# Side-chain changes in a nanobody against a Rokubacteria thioesterase

Target, a thioesterase from a Candidatus Rokubacteria bacterium: MTEPSFPGLVPGLRGERKAMVTRSMATTHAGGSGVLMAAWMILEMELTAQDSTQRFLPEGYTTVGYEICVRHRRPTPVGESFVTRTELLEVDGRKLLFRVEAHNPRELIGEGTLRRTIVRQGRLG

Starting nanobody (VHH): QVQLVESGGGSVQAGGSLRLSCAASGSISNVLYVGWYRQAPGKQRELVAAILRSGRKGYADFVKGRFTISRDNAKNTVYLQMNSLKPEDTAVYYCKAVKRDERNPVRVEDYWGQGTQVTVSS

Computed backbone of the complex, before any changes:
């Protein structure tokens, strides 16, 4: 059996998600009412990358992350929105490289790259 | 730094052909992909075709086999051969190179050419 091909995965494929910062996504470590934790921003980036490619994979396949190179630059308070955007940069067999960015209404708040690999969700055990 | 110069645009009648060239100055050996994009008046810039560092190629659905992207590494140039042109292909065509910074891997930089006009008359 040969490995499946993924013809819909082309460079430039984009993803986008919008989220509102909730108290559960925030840290109050710096005082005040709270600001978005970097870990939640990164989660949204990973979800955006996963969603952007999922429909181009055969049944039973998904992607999983294995490298995160991301910098959180600016705070976003509870109650503000932010948008994560991804761009597929490279397809090397099962290995995918994404550009990721996040913006609040004023500015870029985070950026970097993610690596994800295509995996079979399992062969029924 | 990478500078990109597009050429080969012009006016043709429907059914005609054009070959666009994207010549790069500066180091392009480490780019992740080179893509052709187009923008018609009042529309967003959209991907037409891309060639990855590995040589793999991708095309937008509207291309439907009419266009071919290729790369000549000796000339540091990427081409877009456009056949069976239609009036809806009329747009400014841009070349983009995308590069990941080796020293700062969180940074991904886009380099755009200035564009070349393609006009297809019915």

The site lay across the target's β-strands and an adjoining loop containing P11. Its hydrophobic residues, including L89, V91 and L97, were interspersed with charged ones such as E67, R71, E87 and R99. Numbering is sequential along each chain and follows no antibody scheme. All structures and effects on binding were computed by a structure prediction model, and none was measured.

## 1. R100T + D110W

This pair of CDR3 changes was predicted to be severely damaging. Binder R100 had formed a salt bridge with target E67 and a hydrogen bond to T113, while binder D110 had paired with target R99. Neutral replacements cannot keep either salt bridge, which may explain why the candidate could not be placed reliably.

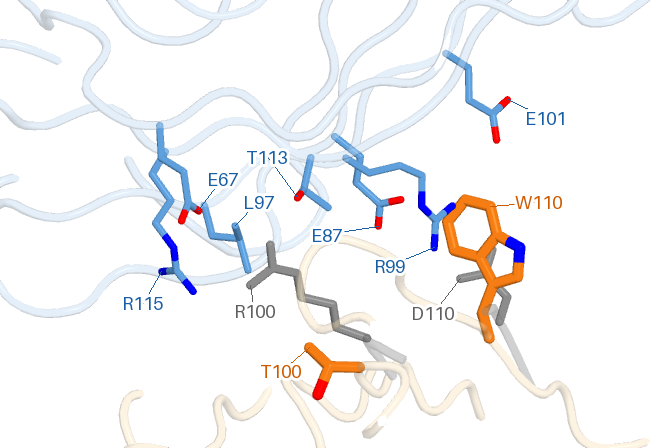
R100T + D110W overlaid on the earlier pose near target E67, R99 and T113, with old side chains gray, new ones orange and target residues blue. Each close-up shows one of several predicted models, with close polar atoms joined by dashes; only those that persist from model to model count as bonds in the text.

## 2. L32V + V106A

The candidate scored far below the starting design. In CDR1, L32 had rested against target L89 and L97; in CDR3, V106 had covered target C69, V70 and G112. No dependable pose emerged, perhaps because shortening both side chains removed too much hydrophobic contact from this design.

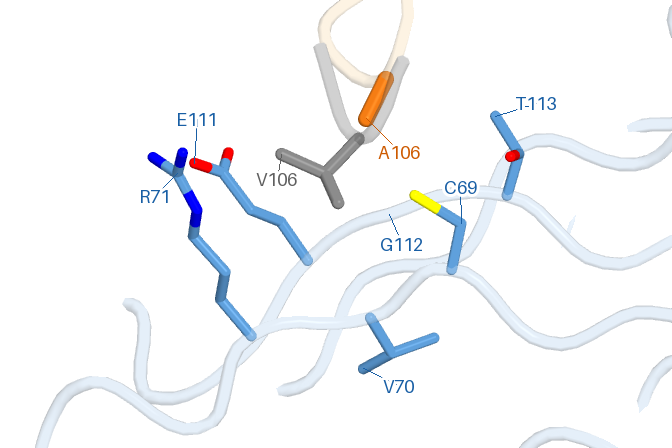
V106A beside target C69, V70 and G112.

## 3. Y33Q

This CDR1 change made the nanobody much less likely to bind, by the model. The tyrosine had lain against target P11 and L89 and hydrogen-bonded to E87. Glutamine can form hydrogen bonds but lacks the ring's broad surface, a possible reason that the pose became uncertain.

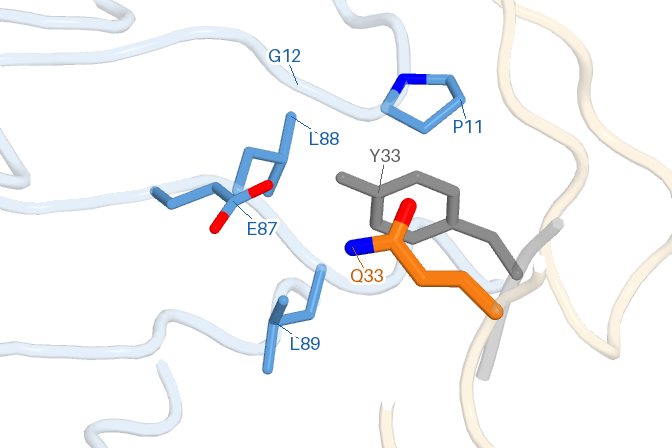
Y33Q among target P11, E87 and L89.

## 4. V98Q + E109W

The modelled interaction became far weaker, leaving the starting design as the running best. Both CDR3 residues had only grazed target R99, with binder V98 also brushing target L89. Such marginal contacts did not explain the lack of a credible complex, although the loop's own shape may have been disturbed.

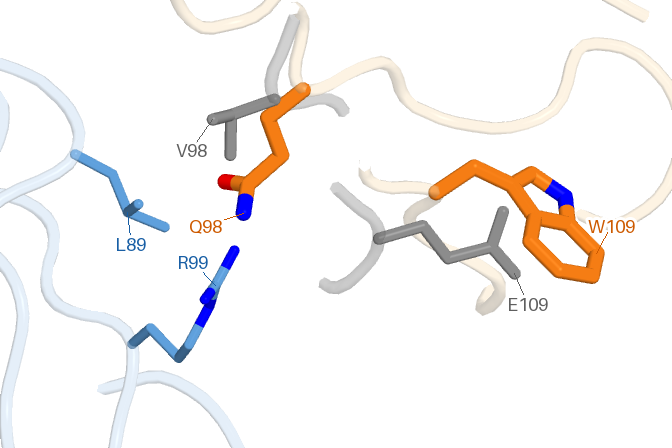
V98Q + E109W overlaid on the earlier pose near target L89 and R99.

## 5. Y33Q + N104D

Together, these changes were predicted to boost binding greatly, and the candidate became the running best. In CDR3, N104 had scarcely reached target R71, whereas aspartate formed a salt bridge with it. Binder Q33 exchanged the tyrosine's contacts for hydrogen bonds to the backbone of target L88 and L89. CDR2 also gained hydrogen bonds to the target backbone, from S54 to V91 and from R56 to F6 and L9, although binder K96 lost its salt bridge to target E87.

Only N104D separated this candidate from candidate 3, so it accounted for the rescue, plausibly by anchoring CDR3. Whether Q33 was preferable to tyrosine alongside it remained untested.

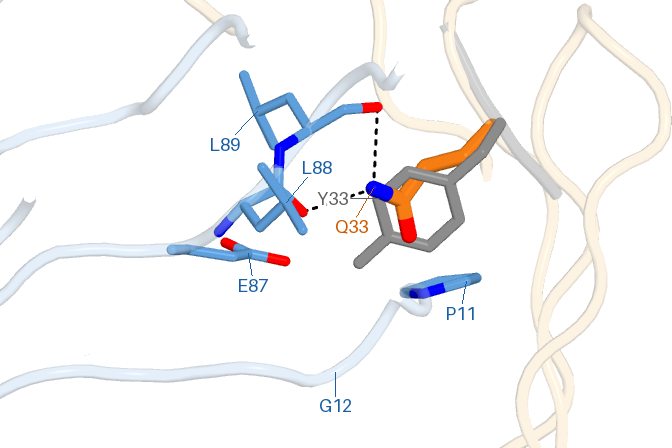
Y33Q beside target P11, L88 and L89.

## 6. L32E + A50I

This candidate scored far below the new running best. Binder L32 had contacted target L89, and A50 in CDR2 had sat against target P11. With no trustworthy pose, the cause could only be inferred: a charge beside a hydrophobic patch, crowding against the proline, or both.

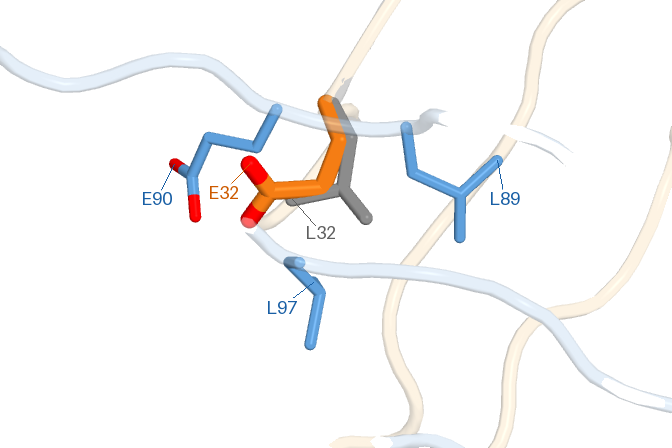
L32E overlaid on the earlier pose near target L89, E90 and L97.

## 7. A50Y + R56Y

Two tyrosines in CDR2 were predicted to diminish binding sharply. Y50 kept contact with target P11 and added a hydrogen bond to the backbone of target V91. Binder Y56 lay along target V91, D92 and G93, without arginine's bonds to the F6 and L9 backbone. Binder L32 and L52 also lost packing, and these losses apparently outweighed the gains.

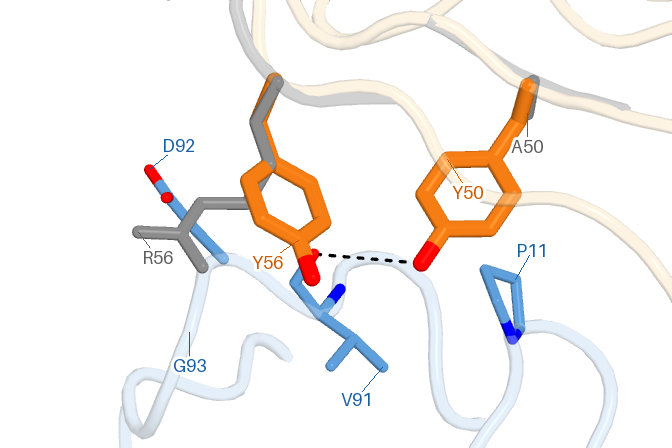
A50Y + R56Y near target P11, V91 and D92, with the old binder overlaid on the new pose.

## 8. R56Y + G58S

By the model, this CDR2 pair was far less likely to bind, and its placement was unresolved. Tyrosine cannot reproduce the array of donors with which binder R56 had held the backbone of target F6 and L9. Binder G58 had only skirted target V10 and P11, but its replacement may also have contributed.

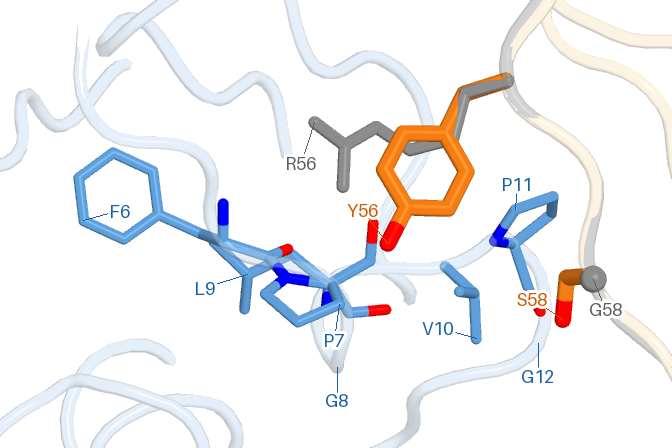
R56Y + G58S overlaid on the earlier pose along target F6 to G12.

## 9. V108L

This conservative CDR3 change was predicted to be highly damaging, so candidate 5 remained the running best. Valine had fitted against target L89 and R99. The leucine variant had no reliable pose, suggesting that hydrophobicity was insufficient and that a compact shape mattered here.

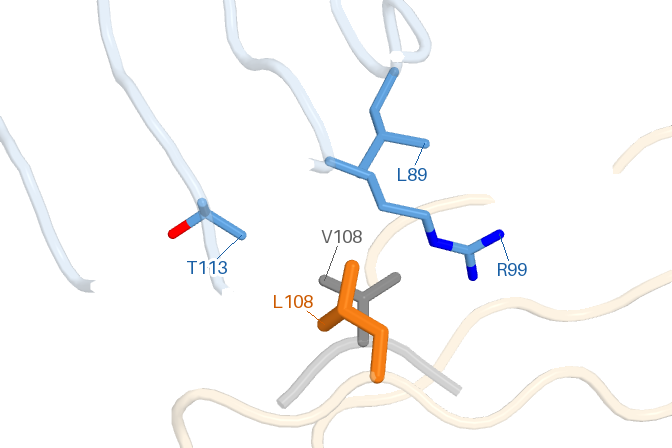
V108L beside target L89, R99 and T113.

## 10. L52G

Removing this CDR2 side chain was predicted to be advantageous, and the change was carried forward. Leucine had pressed against target P11, E90 and V91, whereas glycine made little contact. However, binder S54 gained a backbone hydrogen bond to target E90 and contact with D92, and binder Q33 settled against target L89. The vacated space may have let these neighbours fit more closely, offsetting the lost salt bridge between binder R100 and target E67.

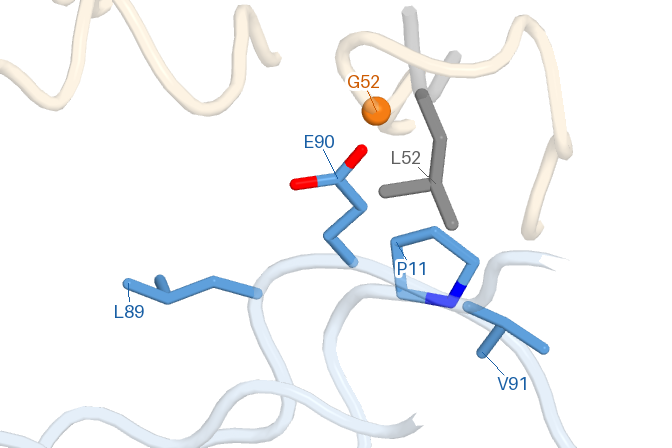
L52G near target P11, L89, E90 and V91.

## 11. G58M + V108I

The modelled interaction weakened greatly relative to candidate 10. Binder M58 reached target V10 and P11, while binder I108 packed against target L89, R99 and T113, where valine had made a backbone hydrogen bond to R99. Meanwhile, binder Q33 and A50 lost their packing on target L89 and P11, respectively. The added bulk may have displaced more useful contacts.

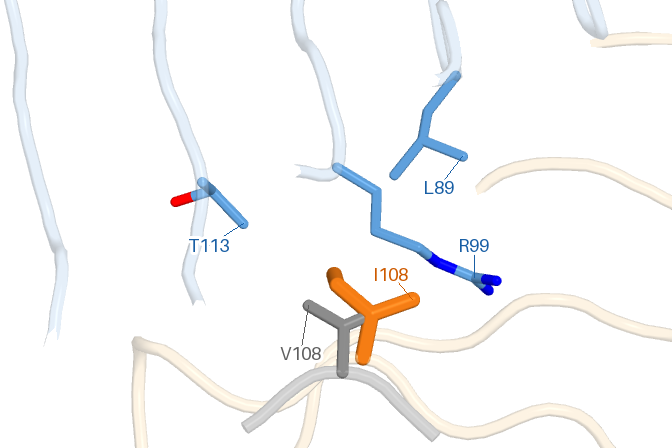
V108I beside target L89, R99 and T113.

## 12. L32V + V106A

The pair from candidate 2 now scored above the running best and was retained. Binder V32 touched target L89 and L97, where leucine had by then reached only L97. Binder A106 kept contact with target C69 but gave up V70, R71 and E111. Binder R100 regained its salt bridge to target E67, and binder R53 gained a backbone hydrogen bond to target E90. The intervening changes had presumably produced a fit that suited smaller side chains.

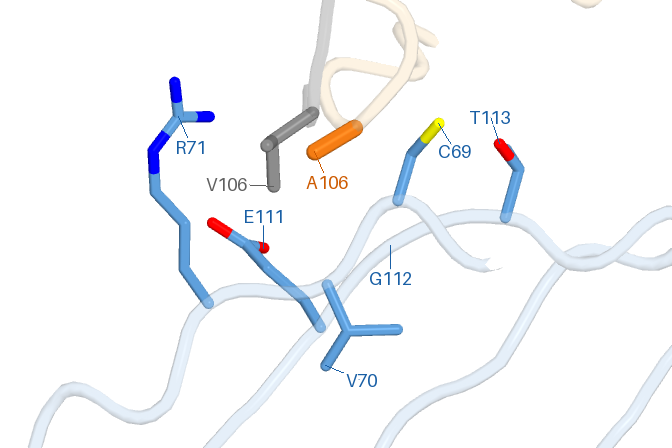
V106A near target C69, V70, R71 and E111.

## 13. A50E + V98G

These changes were predicted to diminish binding severely, and no convincing complex was obtained. Binder A50 had contacted target P11, and binder V98 had by now come to rest on target L89. Glutamate probably brought unwanted size and charge to the first contact, while glycine would remove the second and could loosen CDR3.

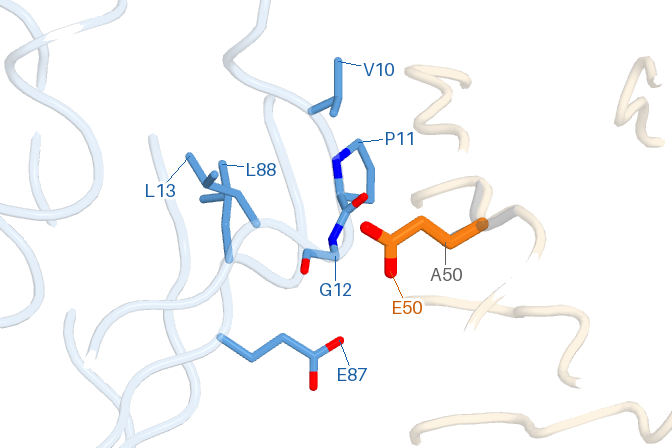
A50E overlaid on the earlier pose near target P11, G12 and E87.

## 14. R56E + G58Y

The candidate scored far below the running best and could not be positioned with confidence. Binder R56 had hydrogen-bonded to the backbone of target F6 and L9 while lying against P11 and V91. A glutamate carboxylate cannot donate such bonds, and tyrosine at binder position 58 may have crowded target V10 and P11.

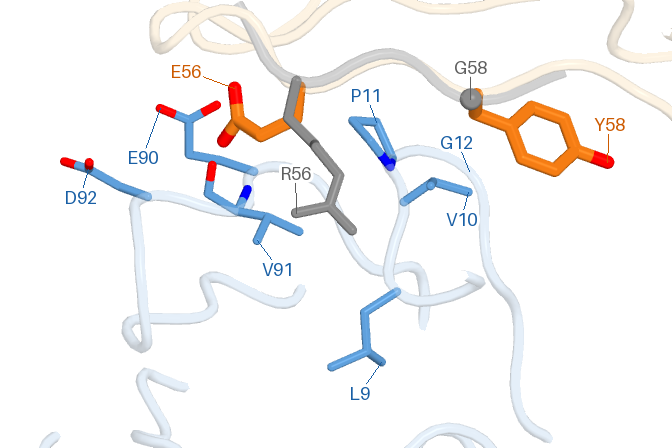
R56E + G58Y overlaid on the earlier pose near target L9, V10, P11 and V91.

## 15. G52L + R56I

The modelled interaction was much weaker, and neither change was kept. Binder L52 recovered its contacts with target P11, E90 and V91, while binder I56 touched target V10 and V91 without arginine's hydrogen bonds. Binder V32 and Q33 both lost their packing on target L89. Restored bulk and missing hydrogen bonds could each have contributed.

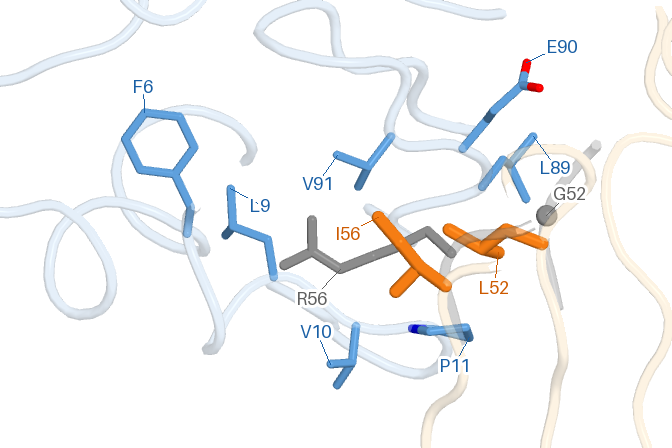
G52L + R56I among target F6, L9, V10, P11 and V91.

## The final design and what the site favored

Candidate 12 was the overall best, carrying L32V + Y33Q + L52G + N104D + V106A. It had a confidently predicted interface and was far more likely to bind than the starting design, by the model.

Final sequence: QVQLVESGGGSVQAGGSLRLSCAASGSISNVVQVGWYRQAPGKQRELVAAIGRSGRKGYADFVKGRFTISRDNAKNTVYLQMNSLKPEDTAVYYCKAVKRDERDPARVEDYWGQGTQVTVSS

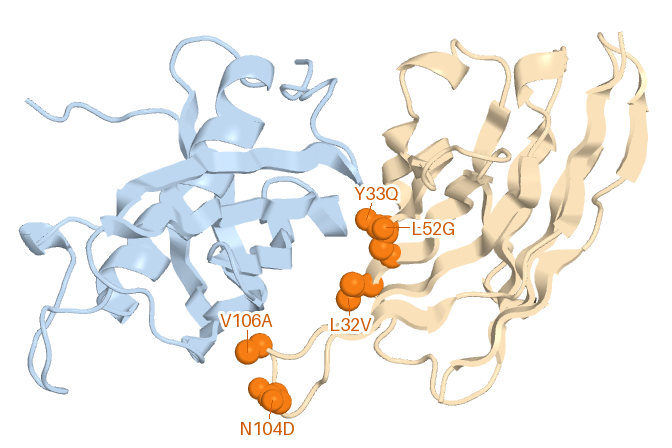
The final complex, with the target pale blue, the binder pale orange and side chains that differ from the start as orange spheres.

The predictions favored compact nonpolar side chains at the centre of the site: binder V32 and V98 on target L89, A50 on target P11, and V108 against target R99. Around them, complementary charges paired binder R100, D104 and D110 with target E67, R71 and R99, respectively. Binder Q33, S54 and R56 supplied hydrogen bonds to the target backbone. Every candidate lacking R56 scored far lower, although that residue was never changed alone.

The predictions argued against added bulk at binder positions 50, 58 and 108 and against glutamate at 32, 50 and 56, though only V108L was tested in isolation. Smaller side chains were favored conditionally: Q33 with D104, G52 once those were present, and V32 with A106 only after all three.